Designing a minibinder for a Fur family transcriptional regulator

This site on a Fur family transcriptional regulator from a Rhodospirillaceae bacterium mixes exposed tyrosines and hydrophobic side chains with charges of both signs. A binder has to cover the greasy parts while accommodating the polar groups between them.

Target sequence: MPCKDHEGCITTALEVADRICSEKQLKFTKLRKDILRMIWEEHVPQKAYDLLDKLQTTNHSAKPATVYRTLDFLLKNGFIHKVSSLNAFVGCSDPSNHEECYFLICDSCNEISEYCDPAISSAIRTITDKNQFMVLSTTLEIAGKCNECAQVLD

Starting binder, 64 residues: MKTKAELEKELDELADQMFERRKKGKLPPEFIDLMFDLRIGRPSGSDRLSPEEAIRQIKEILAQ

Predicted complex (target, then binder):
């Protein structure tokens, strides 16, 4: 579902991440929180290089490893998604169902809609079970035009 | 024969060098994207480079 209250969604995402980290006995450091906030603050997916560039405005000694270790942590714990077709990252609206989230990507404005739907996951599992295929990961990204961009095209 | 830890350390050092060259305007940003793509959790894909091959390619870029 699209986020209707951006600041509220950022706050909720950070609180959920803090709770999950506490439950798993993981450290949700200031750095991890700051990078997650940066990813949520933008309406378009954020590239790792852009995050490093932004981080260096407040921490001049930040290095690439500072960023990619944090992104790896956030990804492994379901707090963000990697949008493979854009090689960029977005916040995950539902970390508890992270593996069942799929994307609609507007080709004009790069806005992304996230849908976390078990019916899609079940359909994929039906196919992979029928073929005795062991799934290591699933990526489903659907390119098109959002309603606003489609109306401009006439 | 290098260990996984030695390969990761080497990749970290190469990432620092690539970023330094990028800051000097001497490296297109798509090579930085390659380095990050190698270091962050893997999506499934037949075109993913091994760490050894990524190190080789990054060193080739830096040698220019």
């Amino acid at each position: 579902m699209p986020c209707k209250d951006h600041e509220g969604c950022i706050t909720t995402a950070l609180e959920v991440a803090d709770r999950i980290c506490s439950e798993k006995q993981l450290k949700f450091t200031k750095l991890r929180k700051d990078i997650l906030r940066m990813i949520w603050e933008e309406h378009v997916p954020q590239k790792a290089y852009d995050l490093l560039d932004k981080l260096q405005t407040t921490n001049h000694s930040a290095k690439p490893a500072t960023v990619y270790r944090t992104l790896d942590f956030l990804l492994k714990n379901g707090f963000i998604h990697k949008v493979s077709s854009l090689n960029a990252f977005v916040g995950c609206s539902d970390p508890s169902n992270h593996e069942e989230c799929y994307f609609l990507i507007c080709d004009s404005c790069n806005e992304i809609s996230e849908y976390c739907d078990p019916a899609i996951s079940s359909a994929i599992r039906t196919i992979t079970d029928k073929n005795q295929f062991m799934v290591l990961s699933t990526t489903l990204e659907i390119a098109g035009k959002c309603n606003e961009c489609a109306q401009v095209l006439d | 024969m290098k260990t996984k830890a030695e390969l990761e350390k080497e990749l970290d050092e190469l990432a620092d060098q690539m970023f330094e060259r990028r800051k000097k305007g001497k490296l297109p940003p798509e090579f930085i994207d390659l380095m990050f793509d190698l270091r962050i959790g893997r999506p499934s894909g037949s075109d993913r480079l091994s760490p050894e091959e990524a190190i080789r390619q990054i060193k080739e870029i830096l040698a220019q």

Every structure and binding effect described here is computed rather than measured. Each candidate makes replacements in the parent sequence, meaning the best binder so far, and is compared with it.

1. Would dropping F36Y with P43Y mean missing a better binder? No, predicted binding declines sharply. The binder's Phe36 rests against the target's Ala48, Tyr49, Pro64, Val67 and Tyr68, while its Pro43 only grazes the target. The candidate has no reliable pose, so neither replacement can be singled out.

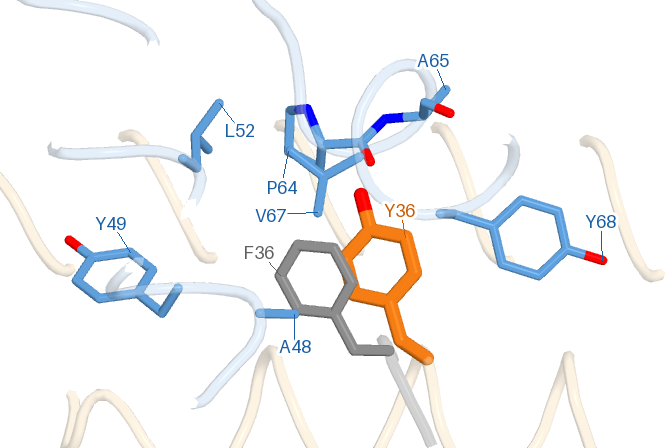
F36Y near the target's Ala48, Tyr49 and Tyr68, with the old side chain gray, the new one orange and target residues blue. Throughout, dashed lines are the polar contacts of just the one model drawn; only those that persist from model to model count as bonds in the text.

2. Does R48P weaken or strengthen predicted binding? It weakens it. The binder's Arg48 lies in a loop with no lasting target contact, yet the candidate has no dependable pose. Proline may restrict the loop unfavorably, but the contacts offer no explanation.

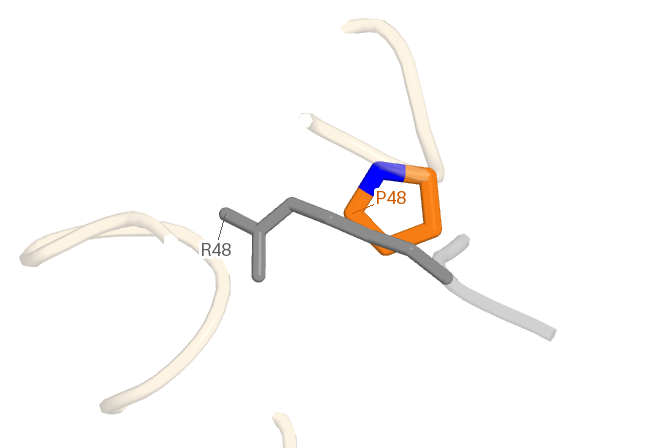
R48P, with no target residue close enough to draw.

3. Is L11M with P43V expected to improve or spoil binding? To spoil it. The binder's Leu11, in the first helix, and Pro43, in a loop, only brush the target's Tyr68 and Ser137, respectively. No convincing pose emerges, which such faint contacts do not explain.

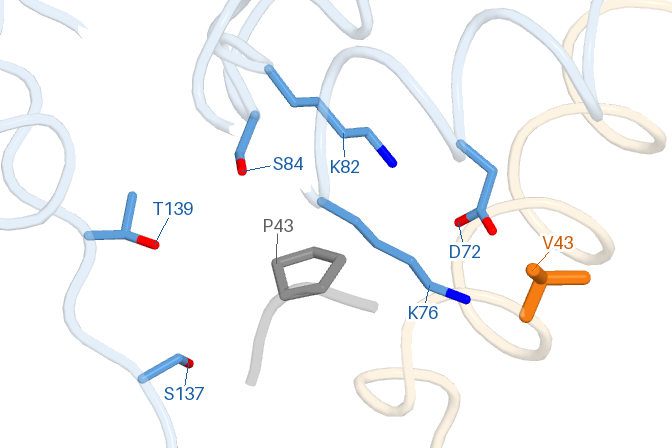
P43V laid onto the earlier design's pose, near the target's Ser137 and Thr139.

4. Would F36Q help or hurt the modelled interaction? It helps, and this becomes the parent sequence. On the binder's second helix, glutamine trades broad aromatic packing for hydrogen bonds to the target's Asn87 and the backbone of Ala48 and Asn87. The amide probably satisfies polar groups that a phenyl ring cannot. The binder's first helix also gains contacts with the target's Tyr49, though its Asp12 loses a hydrogen bond to the target's Tyr68.

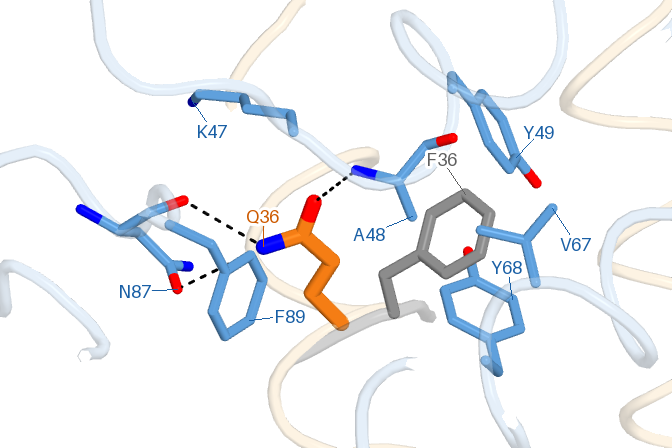
F36Q beside the target's Lys47, Ala48 and Asn87.

5. Is predicted binding worse or better with D37E and I40E? Much worse, with no trustworthy pose. In the parent sequence, Asp37 bonds to the target's Lys82 and Asn87, and Ile40 nestles against the target's Tyr68, Leu71 and Phe89. Putting a charge on that hydrophobic patch is a plausible cause, though the longer acid at 37 may contribute.

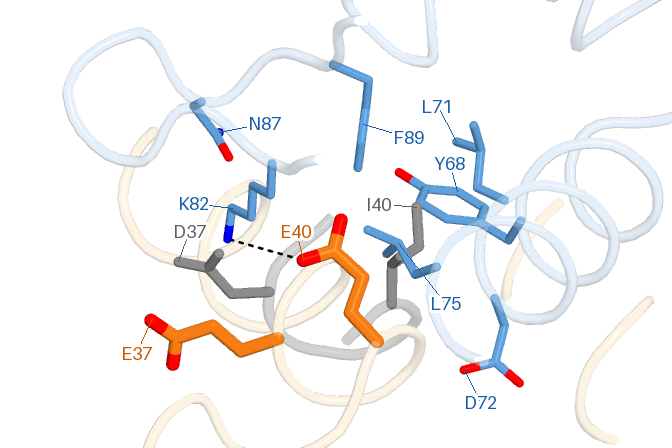
I40E and D37E near the target's Leu71, Lys82, Asn87 and Phe89.

6. Would leaving out R39K cost us a better binder? No, computed binding declines. Lysine still lies against the target's Tyr68 and no longer crowds the target's positive Arg69, but the binder's Asp12 loses its salt bridge to Arg69. That loss may matter, or arginine's flat guanidinium group may suit the tyrosine ring better.

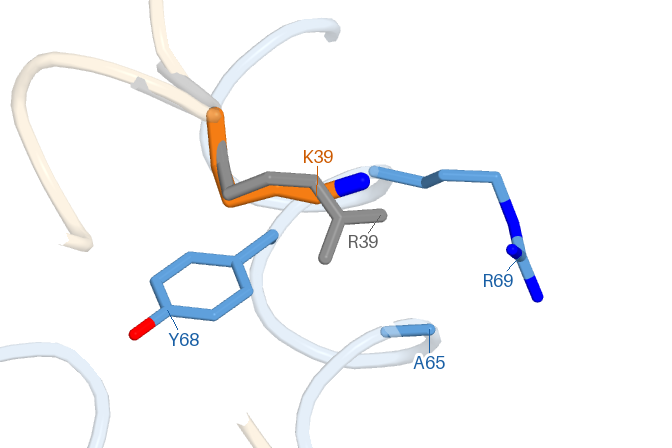
R39K beside the target's Tyr68 and Arg69.

7. Does I40F weaken or strengthen modelled binding? It weakens it greatly. The ring keeps isoleucine's partners and also reaches the target's Leu75 and Lys82, but the binder's Ala15 and Met18 lose their contacts with the target's Tyr49. The extra bulk seems to shift the binder, sacrificing its fit elsewhere.

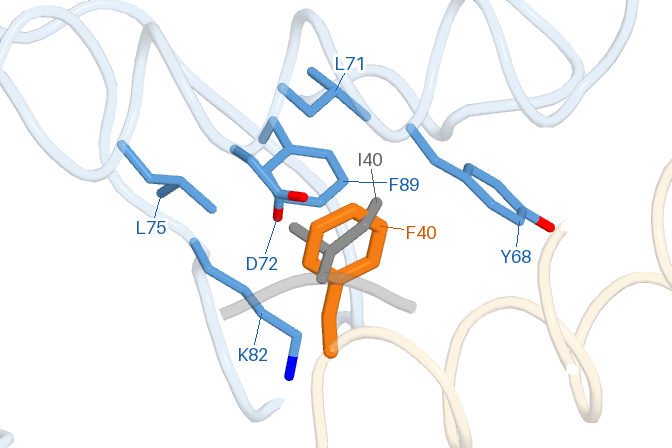
I40F among the target's Tyr68, Leu71, Leu75 and Phe89.

8. Is D16E with I32E predicted to improve or spoil binding? To improve it, and both enter the parent sequence. The binder's Asp16 hardly reaches the target, whereas the longer Glu16 contacts the target's Pro64 and forms a salt bridge with Lys63. The binder's Glu32 packs against the target's Tyr49, which Ile32 only skims, despite approaching the negative Asp50. Either replacement could account for the gain.

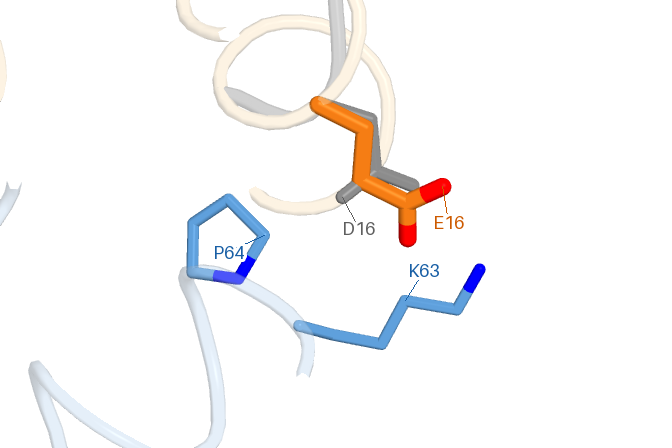
D16E beside the target's Lys63 and Pro64.

9. Would F19D with G25S help or hurt the predicted interaction? It hurts badly. The binder's Phe19 covers the target's Tyr49, Leu52, Asp53 and Gln56. Aspartate hydrogen-bonds to Gln56 but puts negative charge beside Asp53, and the binder's Arg22 loses its salt bridge to the target's Asp50. Repulsion is a likely contributor, although loop position 25, without steady target contact before or after, could matter too.

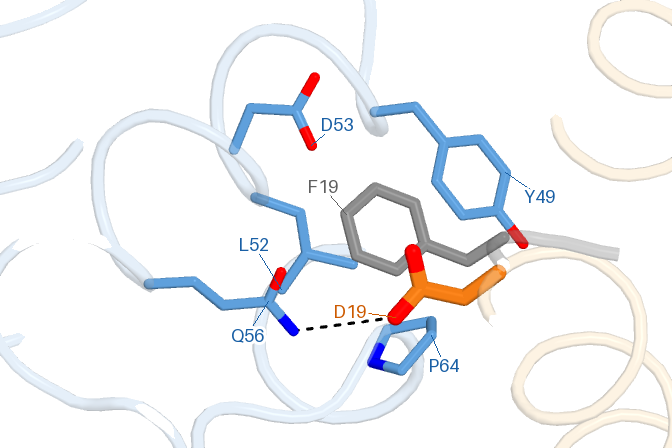
F19D near the target's Tyr49, Asp53 and Gln56.

10. Is computed binding worse or better with F19N and D33E? Worse. Of Phe19's target partners, the smaller asparagine retains only Tyr49. The binder's Glu33 keeps the salt bridge to the target's Lys47 but loses a side-chain hydrogen bond to Asn87. Both losses could contribute.

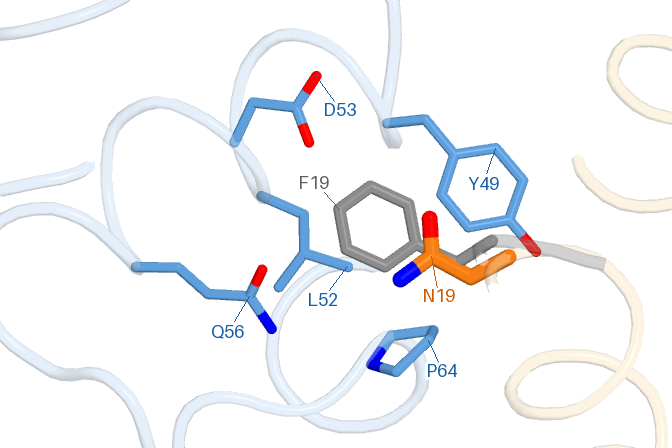
F19N near the target's Tyr49, Leu52 and Gln56.

11. Would dropping F19N with G41M mean missing a better binder? No, it is predicted to bind about the same, and the parent sequence stays. The binder's Asn19 touches the target's Tyr49 and Pro64. Its Met41 preserves glycine's backbone hydrogen bond to the target's Asp72 and adds packing against Lys76. That may offset losing the ring, or asparagine may simply be tolerable at 19.

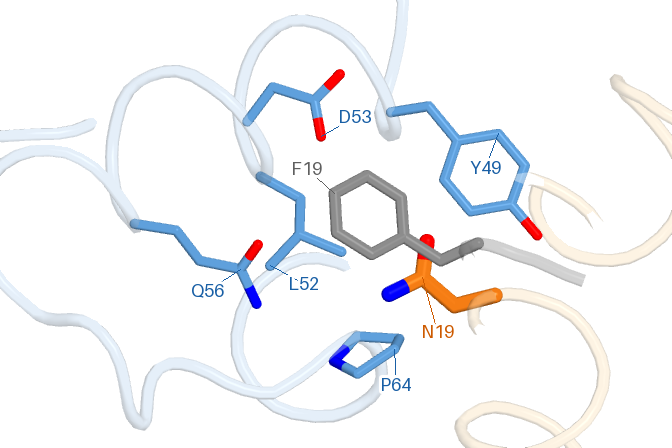
F19N with the target's Tyr49, Leu52 and Pro64.

12. Does A15S with R39L weaken or strengthen predicted binding? It weakens it. The binder's Ser15 keeps alanine's backbone hydrogen bond to the target's Tyr49 and its contact with Pro64, but loses Tyr68. The binder's Leu39 still meets that Tyr68 and removes a positive charge near the target's Arg69. As with R39K, easing this apparent repulsion brings no net gain, though serine may share the blame here.

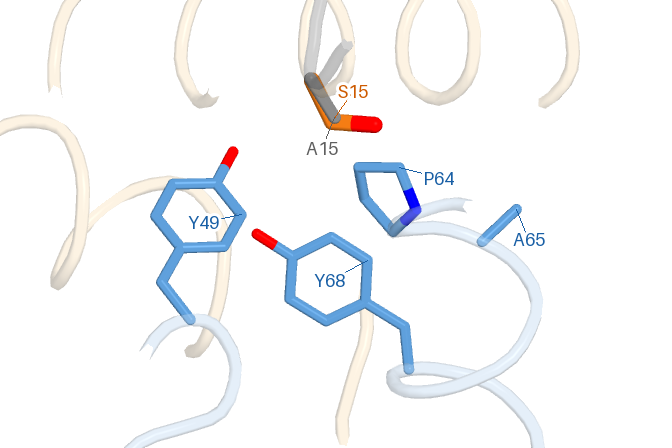
A15S near the target's Tyr49, Pro64 and Tyr68.

13. Is M18W with M35V expected to improve or spoil binding? To spoil it severely. The binder's position 18 still contacts the target's Tyr49, and position 35 still contacts its Tyr68, so the contacts leave the decline unexplained. Flexible methionine may fit these rings better than bulky tryptophan or short, branched valine.

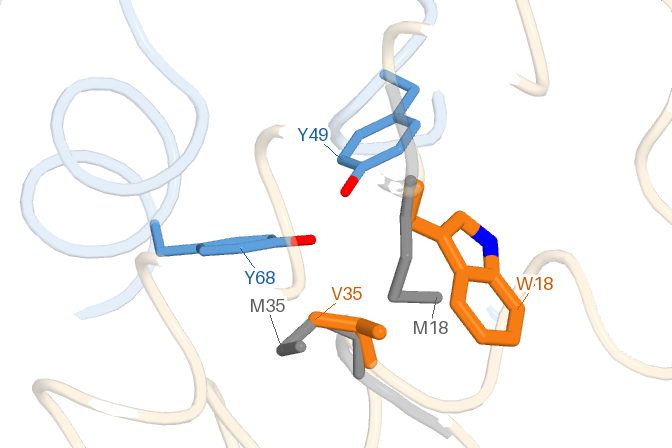
M35V and M18W with the target's Tyr68 and Tyr49.

14. Would L27K with I40L help or hurt the modelled interaction? It hurts considerably. The binder's Lys27 packs against the target's Tyr49, which Leu27 only grazes. Its Leu40 keeps isoleucine's partners and adds the target's Asp72, but the binder's Gly41 loses its backbone hydrogen bond to that aspartate. Different branching may displace the loop, though the two effects cannot be separated.

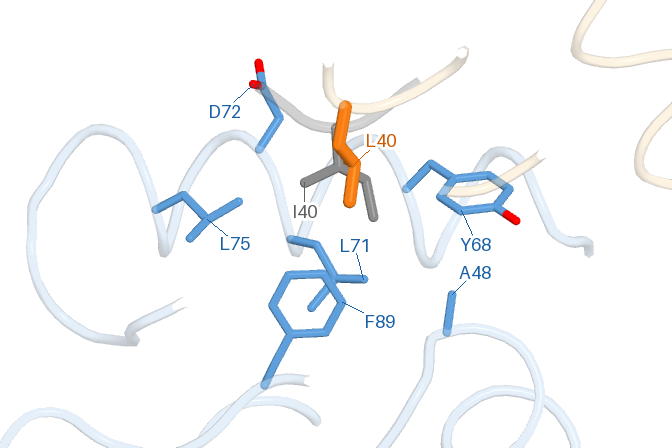
I40L beside the target's Tyr68, Leu71, Asp72 and Phe89.

15. Is predicted binding worse or better with E16A? Neither; it is about the same, and the parent sequence keeps Glu16. Alanine still touches the target's Pro64 but gives up the salt bridge to Lys63. That bridge apparently adds little, so it is a doubtful explanation for the gain in candidate 8.

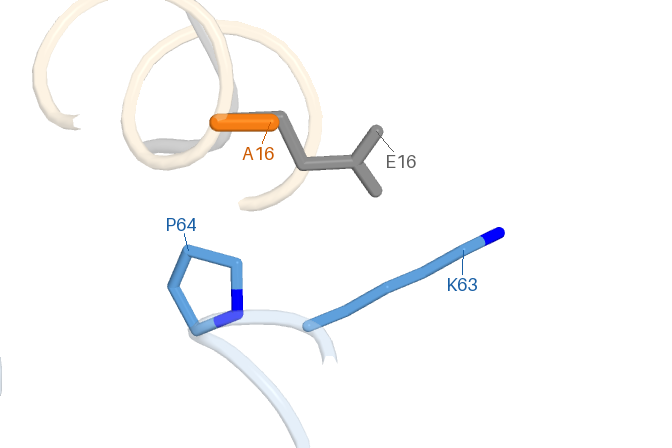
E16A beside the target's Lys63 and Pro64.

16. Would leaving out E16D with F19Q cost us a better binder? No, modelled binding declines. The binder's Asp16 falls short of a salt bridge with the target's Lys63. Its Gln19 contacts the target's Tyr49, Leu52 and Pro64 but loses Asp53 and Gln56. Since alanine manages without the bridge, position 19 is the likelier cause, though it is not isolated.

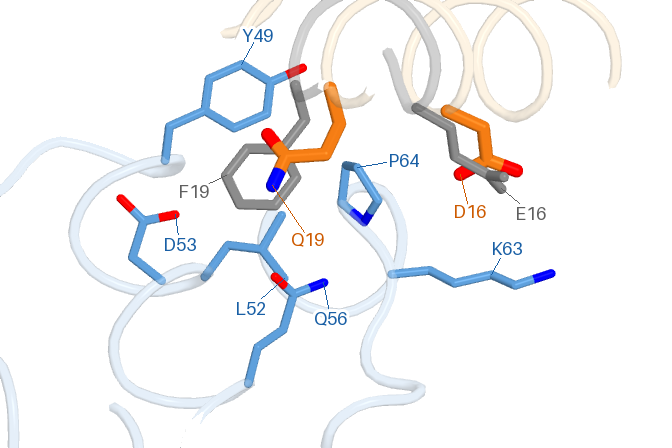
F19Q and E16D near the target's Tyr49, Leu52, Lys63 and Pro64.

17. Does F19L with L27Y weaken or strengthen computed binding? It weakens it greatly. The binder's Leu19 gains the target's Pro64 but loses Asp53 and Gln56, while its Tyr27, like Leu27, scarcely reaches the target's Tyr49. The binder's Asp33 also loses a hydrogen bond to the target's Asn87. The interface may have shifted, through either replacement.

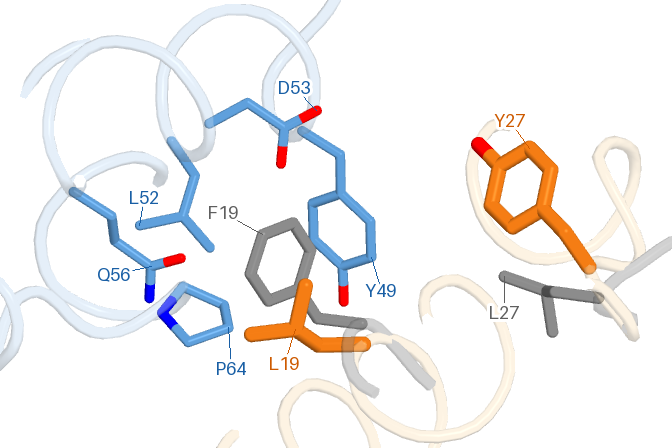
F19L and L27Y near the target's Tyr49, Leu52 and Pro64.

The best design is candidate 8, which carries D16E, I32E and F36Q. It is predicted to bind far better than the starting sequence, with a confidently modelled interface.

Final binder: MKTKAELEKELDELAEQMFERRKKGKLPPEFEDLMQDLRIGRPSGSDRLSPEEAIRQIKEILAQ

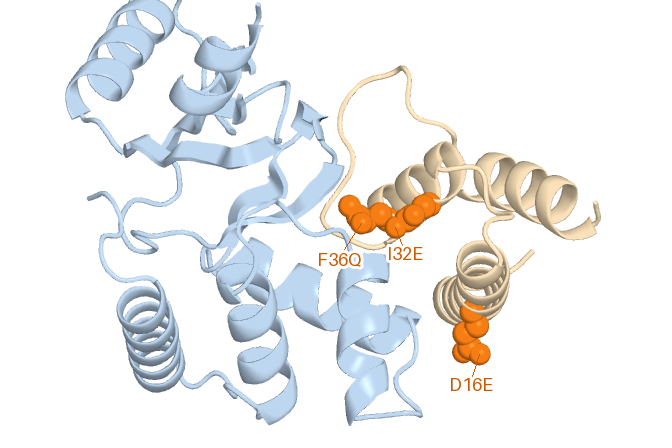
The final complex, with the target pale blue, the binder pale orange and side chains that differ from the start as orange spheres.

The predictions favor a binder that surrounds the target's two tyrosines. The binder's Ala15, Met18, Phe19, Arg22 and Glu32 meet Tyr49, while its Ala15, Met35, Arg39 and Ile40 meet Tyr68. The clearest single-position preferences are glutamine over phenylalanine at 36, where an amide can bond to the target's Ala48 and Asn87; arginine over lysine at 39; and compact isoleucine over phenylalanine at 40, against the target's Leu71 and Phe89.

Around this core, the modelled interface pairs the binder's Asp12, Asp33 and Asp37 with the target's Arg69, Lys47 and Lys82, and the binder's Arg22 with the target's Asp50 and Asp53. Binder position 16 accepts glutamate or alanine. Phenylalanine is the safest choice at 19, although asparagine is tolerated alongside Met41.

The predictions argue against extra bulk at binder position 40 and proline at 48. Less certainly, because the evidence comes from paired replacements, they discourage acids at 19 and 40, leucine at 40, and changing the methionines at 18 and 35.